Student: The target is a PqqD family chaperone of lasso peptide biosynthesis, from Actinomycetes: MMLALPREVVLTETESGAVLLNERDGRFWRLNGSGTVALRLLLEGRTPQEAAERLSGGERFRERALADVRGLVDALRAAGLVVVR

The starting nanobody is: QWQLVESGGGLVQAGGSLRLSCTASGRTVSSYNIGWYRQTAGNEREWVAYIERDGFTMYADSVKGRFTISRDNAKNTVYLQMNSLKPEDTAVYYCAANDYPLYVPIHPSDWGSWGQGTPVTVSS

Backbone model:
Amino acid sequence: MMLALPREVVLTETESGAVLLNERDGRFWRLNGSGTVALRLLLEGRTPQEAAERLSGGERFRERALADVRGLVDALRAAGLVVVR
Amino acid sequence: QWQLVESGGGLVQAGGSLRLSCTASGRTVSSYNIGWYRQTAGNEREWVAYIERDGFTMYADSVKGRFTISRDNAKNTVYLQMNSLKPEDTAVYYCAANDYPLYVPIHPSDWGSWGQGTPVTVSS
């Protein structure tokens, strides 16, 4: 799975996370620090499992982290803030 | 069961202040992202402010500097302090909650739990 930002979507990183803004309709989402790390890895071509591994730090929490990362991807796709290429 | 109840709305003159409360039962507010929205007749709900479960806050441009969101964990309550009120702040105010761990959406359709609303009227 390769994710990309649509042309109208801007990612602005902050000290506390990031904001995704759709410049055509003004919708935006706030990503916290973990969400920002996950999205950056996915945009770089890493898998949801690799992103989840980074977020969890260990095997015991990896299943929850993977569910969270997949939920983020699904939500961002549904909102038109990322696309699959 | 999980319930959110807004209170503190009423009639106030322009320049005045009100404090709205969003009190939860059944679950702990500090585990959720809590947002305030407002709605006028014939329009969609408009985002006002939210507080994330880690305490991070954001405000709509139209209320920055005048409204403050805060949380009191002992009372299981999130507050919206509204100062320097203007007639255009007249609306029904709703609180909402979600537990998304990595993000906070702004569009009201993405929030899972809502209160009943508390009306605020700001007169000239």
């Amino acid at each position: 799975m390769m994710l990309a930002l649509p042309r109208e979507v801007v990612l602005t990183e902050t000290e506390s996370g990031a904001v995704l803004l759709n410049e055509r309709d003004g919708r935006f989402w706030r990503l916290n620090g973990s969400g920002t790390v996950a999205l950056r890895l996915l945009l770089e071509g890493r898998t949801p499992q690799e992103a989840a591994e980074r977020l969890s730090g260990g095997e015991r929490f990896r299943e929850r982290a993977l569910a969270d990362v997949r939920g983020l991807v699904d939500a961002l796709r549904a909102a038109g803030l990322v696309v699959v290429r | 069961q999980w319930q959110l109840v807004e209170s503190g709305g009423g009639l106030v003159q322009a320049g005045g202040s009100l404090r709205l409360s969003c009190t939860a039962s059944g679950r702990t507010v500090s585990s959720y992202n809590i947002g305030w929205y407002r709605q006028t007749a014939g329009n969609e709900r408009e985002w006002v402010a939210y507080i994330e479960r880690d305490g991070f806050t954001m405000y709509a441009d139209s209320v920055k500097g005048r409204f403050t969101i805060s949380r009191d964990n002992a009372k299981n309550t999130v507050y919206l302090q509204m100062n320097s009120l203007k007639p255009e702040d007249t609306a029904v105010y709703y609180c909402a909650a979600n537990d998304y761990p990595l993000y906070v959406p702004i569009h009201p359709s993405d929030w899972g739990s809502w209160g009943q609303g508390t009306p605020v009227t700001v007169s000239s």

How does it sit?

Tutor: Its CDR3 lies along the target's R27 to L31 strand and reaches the neighboring helices, while CDR2 gathers around the target's R30. Framework residue W47 rests on the target's F28. Numbering is sequential along each chain, not by an antibody scheme. Every effect reflects how a model rates the predicted interface, so structures and outcomes alike are computed, not measured.

Student: What does the first step, E52Q with D110W in the binder, do?

Tutor: It scores far below the start, which remains the working design. E52 and D110 form salt bridges with the target's R30 and R27, respectively. Both charges disappear, and the variant has no reliable placement, so neither replacement can be singled out.

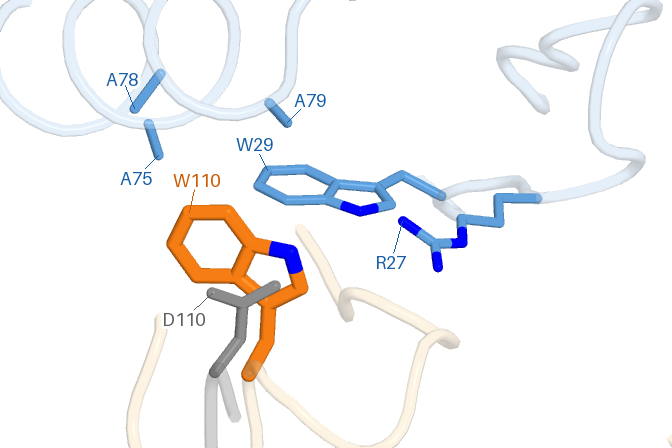
D110W near target R27 and W29, with the old side chain gray, the new one orange and target residues blue. These views use one predicted model apiece and draw its polar contacts as dashes; only those that persist from model to model count as bonds in the text.

Student: And H107W?

Tutor: It underperforms in silico. Either ring lies against the target's R27, but the binder's V104 stops packing against target R30. The larger indole may nudge CDR3 out of position.

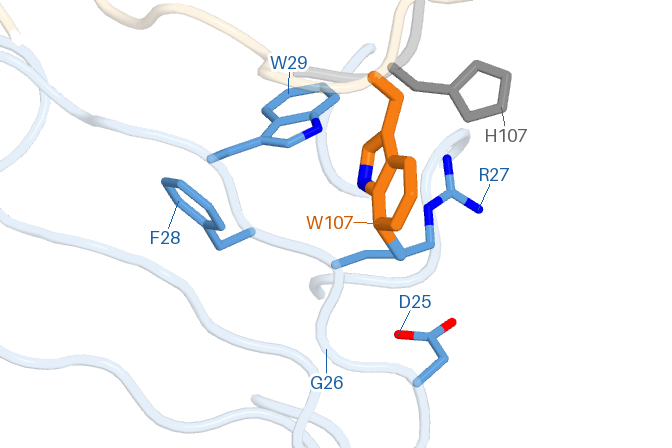
H107W beside target R27, F28 and W29.

Student: What about F56Y with D110E?

Tutor: The pair scores above the start and becomes the working design. Y56 keeps phenylalanine's contacts with target S16 and R30. E110, one carbon longer, retains the salt bridge to R27 and also reaches target W29. That reach may help, though so might tyrosine's hydroxyl.

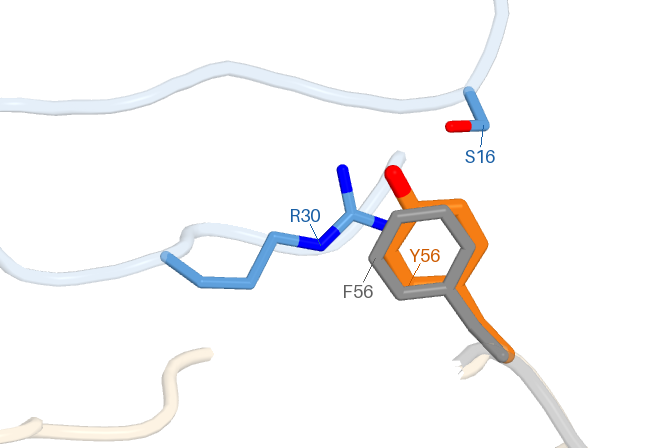
F56Y with target S16 and R30.

Student: How does L102V fare?

Tutor: It scores far below the working design. L102 nestles among target S34, G35, L55, D68, V69 and L72, with a backbone hydrogen bond to N32. Valine yields no dependable pose, perhaps because it is too short to fill this pocket between helices.

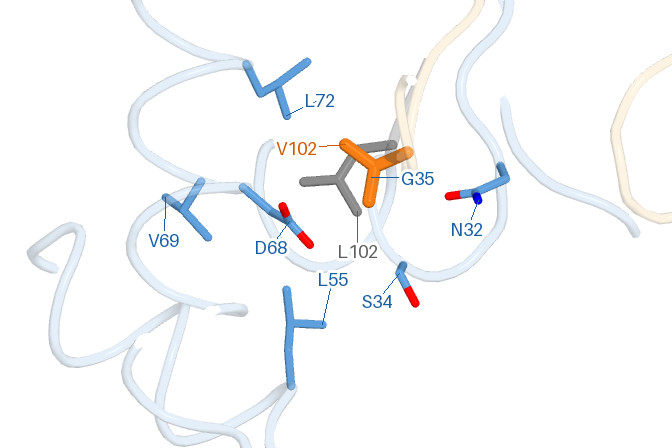
L102V amid target G35, L55, V69 and L72.

Student: And P105L?

Tutor: It underperforms heavily in silico. Proline rests on the target's W29, whereas the leucine variant cannot be placed confidently. Proline's ring probably both fits the indole and restrains the loop.

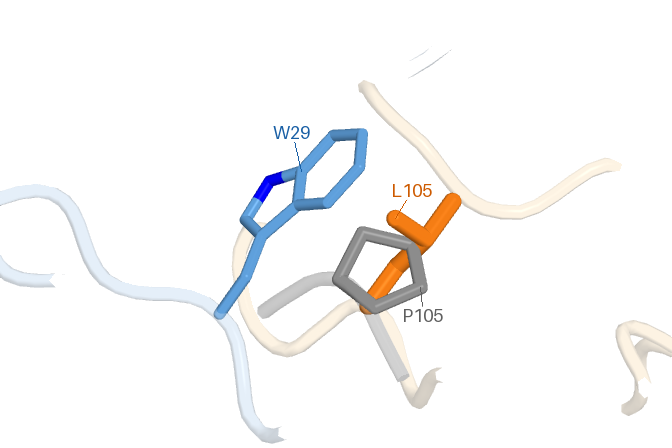
P105L next to target W29.

Student: What happens with M58R and V104I together?

Tutor: They score far below the working design. R58 keeps methionine's contact with target F28 but loses R30. I104 keeps the backbone hydrogen bond to R30 without valine's packing. A positive charge near that arginine may be unfavorable, but either replacement could be responsible.

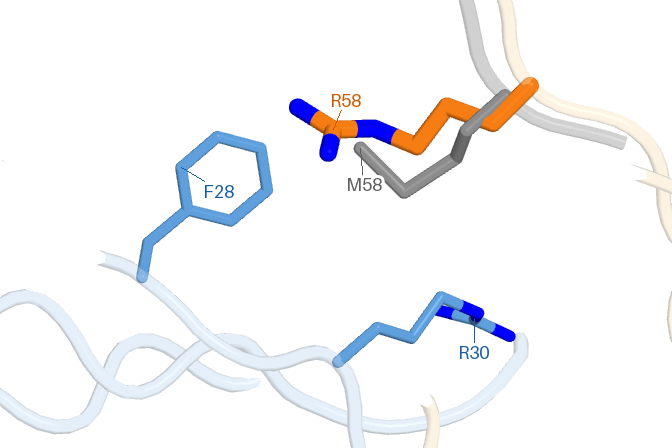
M58R by target F28 and R30.

Student: And E52A with Y103I?

Tutor: The pair scores about level, and is not kept. Alanine gives up the salt bridge to target R30; isoleucine retains tyrosine's contacts with target W29, L31 and L72, but not A75. The bridge and the aromatic ring seem dispensable here, unless one replacement offsets the other.

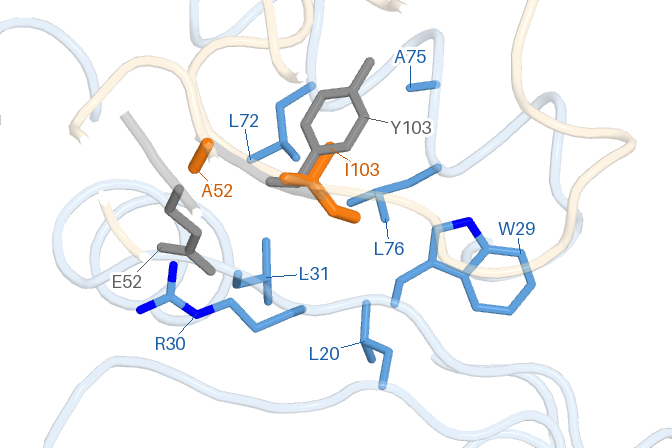
Y103I and E52A with target W29, R30, L31, L72 and A75.

Student: What does Y50M do?

Tutor: It outperforms the working design in silico and is carried forward. Both side chains touch target R30, and the binder's Y103 loses contact with target L31. Flexible methionine may fit the arginine better, though the contacts alone do not explain the gain.

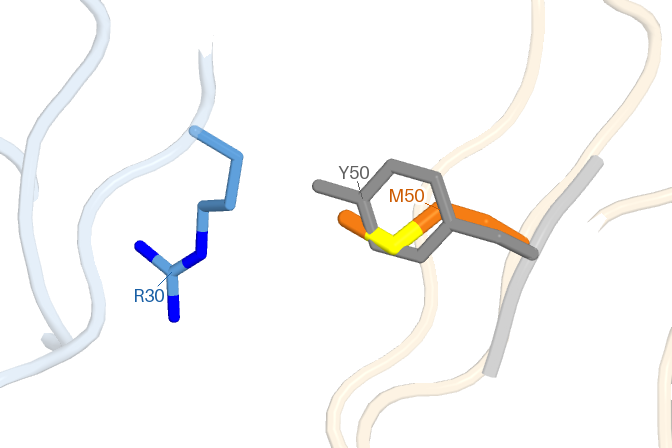
Y50M beside target R30.

Student: How about Y32L with Y100F?

Tutor: This step scores above the working design, so both are kept. Neither position, in CDR1 and CDR3 respectively, touches the target steadily before or after, and the binder's V104 loses its packing against target R30. The contacts offer no explanation; an effect on loop shape is possible.

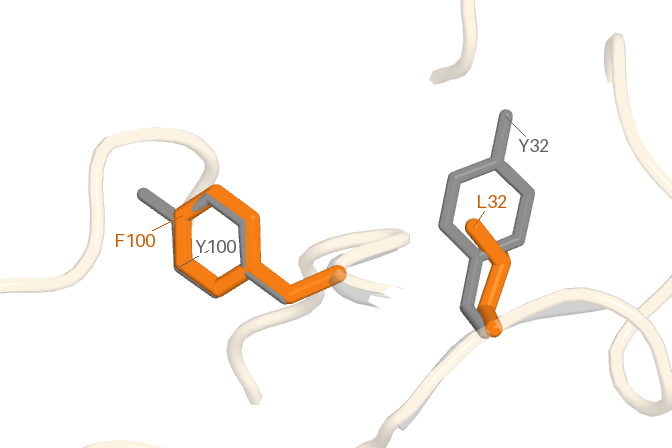
Y32L and Y100F, with no target residue close enough to draw.

Student: And Y56Q?

Tutor: It scores below the working design. Glutamine still touches target S16 but leaves R30. The binder also loses M58's contact with target F28 and H107's hydrogen bond to target R27. Since phenylalanine and tyrosine both reach R30, a ring probably suits that arginine.

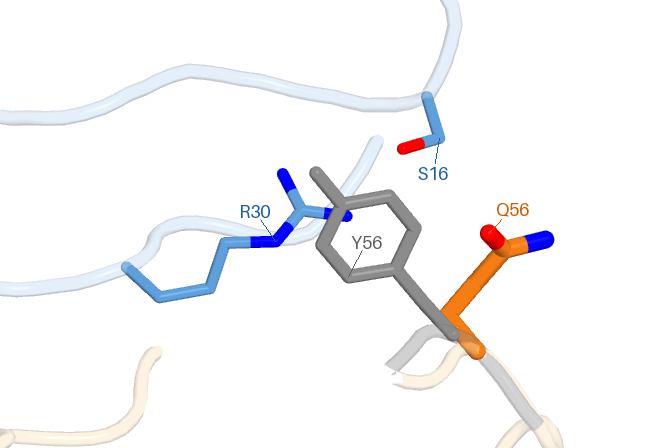
Y56Q near target S16 and R30.

Student: What about V104E?

Tutor: In silico it underperforms by a wide margin. The backbone hydrogen bond to target R30 survives, and binder E110 regains a salt bridge to R27. However, binder W47 and M50 lose their contacts with target F28 and R30, respectively, and I106 loses a backbone hydrogen bond to F28. Burying a carboxylate here may be costly even beside an arginine.

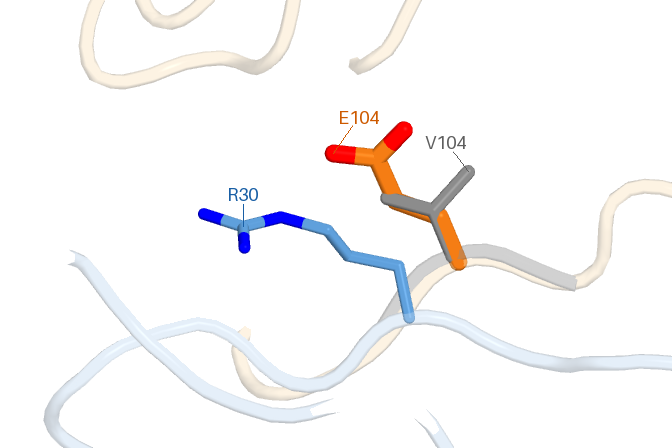
V104E alongside target R30.

Student: And P105W?

Tutor: It scores far below the working design. Proline's contact with target W29 gives way to an uncertain pose, as with leucine. Extra hydrophobic surface apparently cannot substitute for the compact, rigid ring.

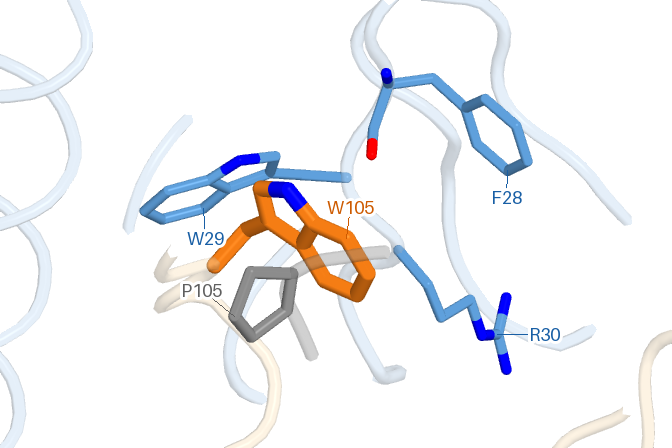
P105W, laid onto the earlier design's pose, near target F28, W29 and R30.

Student: What does E52D do?

Tutor: It scores above the working design and is adopted. Aspartate keeps the salt bridge to target R30 without glutamate's additional packing. The shorter side chain may position its charge with less crowding or less loss of flexibility.

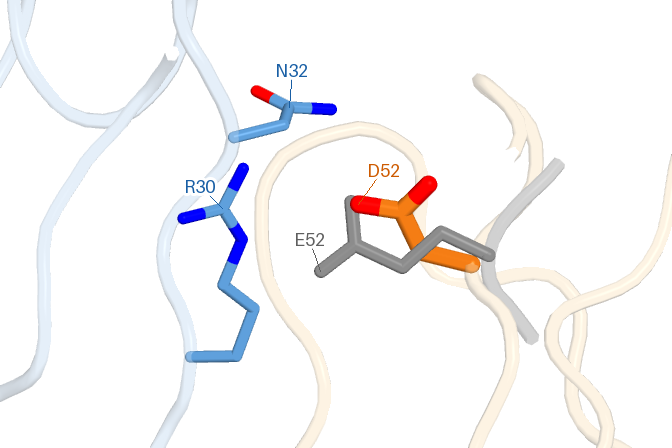
E52D with target R30 and N32.

Student: And Y56E with P101Y?

Tutor: Together they underperform sharply in silico. Position 56 trades target R30 for S16, while Y101 keeps proline's backbone hydrogen bond to target N32 and its contact with D68. Losing the ring at 56 fits the glutamine result, but losing proline's rigidity could matter too.

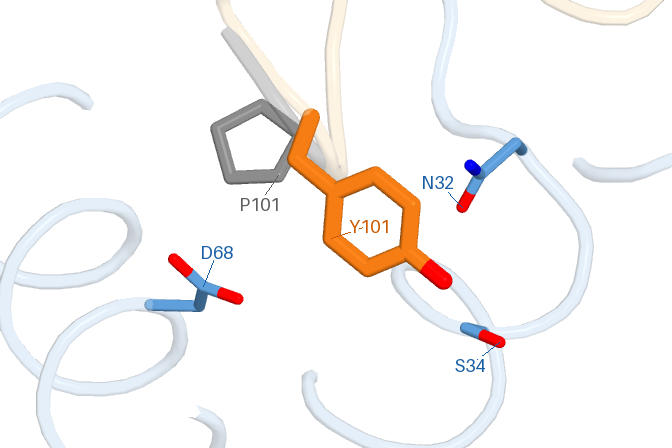
P101Y by target N32, S34 and D68.

Student: How does V104T fare?

Tutor: It scores on a par with the working design, so valine stays. Threonine has a similar branched shape and preserves both the backbone hydrogen bond and the packing with target R30. Binder D54 gains a hydrogen bond to target N32, without evident benefit.

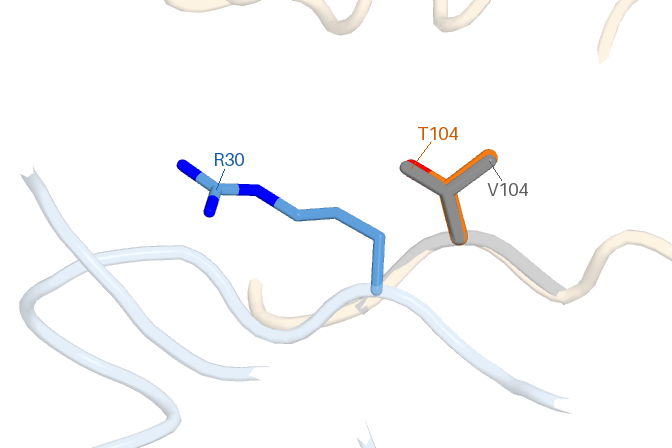
V104T next to target R30.

Student: And M50Y with P101S?

Tutor: The pair scores far below the working design. Y50 only grazes target R30, where methionine sits snugly. S101 keeps the backbone bond to target N32 and swaps packing for a hydrogen bond at D68. Binder Y56 and Y103 regain target S16 and L31, but I106 loses its backbone bond to F28. Undoing Y50M plausibly contributes, as may a looser loop.

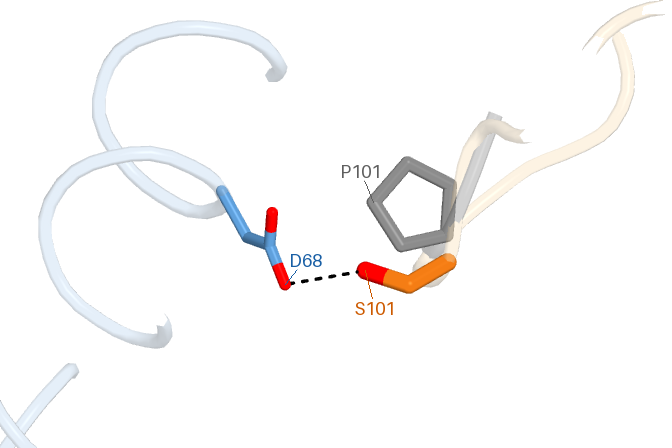
P101S beside target D68.

Student: Which design is best overall?

Tutor: The one carrying Y32L, Y50M, E52D, F56Y, Y100F and D110E. It scores far above the start, with a confidently predicted interface: QWQLVESGGGLVQAGGSLRLSCTASGRTVSSLNIGWYRQTAGNEREWVAMIDRDGYTMYADSVKGRFTISRDNAKNTVYLQMNSLKPEDTAVYYCAANDFPLYVPIHPSEWGSWGQGTPVTVSS

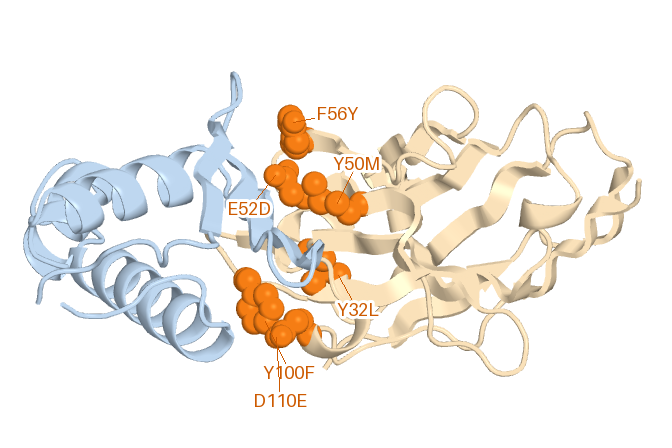
The final complex, with the target pale blue, the binder pale orange and side chains that differ from the start as orange spheres.

Student: What does this target want from a binder?

Tutor: The predictions favor a CDR3 whose backbone hydrogen-bonds to target F28, R30 and N32, with leucine at 102 filling the helical pocket, proline at 105 against W29 and histidine at 107 against R27. Position 104 suits a small, uncharged, branched side chain, and 103 supplies hydrophobic contact with target W29 and L72. Proline at 101 looks safest, though it is only replaced in pairs.

Around target R30, they favor methionine at 50, aspartate at 52 and an aromatic ring at 56, with binder W47 and M58 covering target F28. They disfavor shortening 102, enlarging 105 or 107, putting an acid at 104 and removing the ring at 56. Less certainly, they also disfavor arginine at 58 and losing the acids at 52 and 110 together.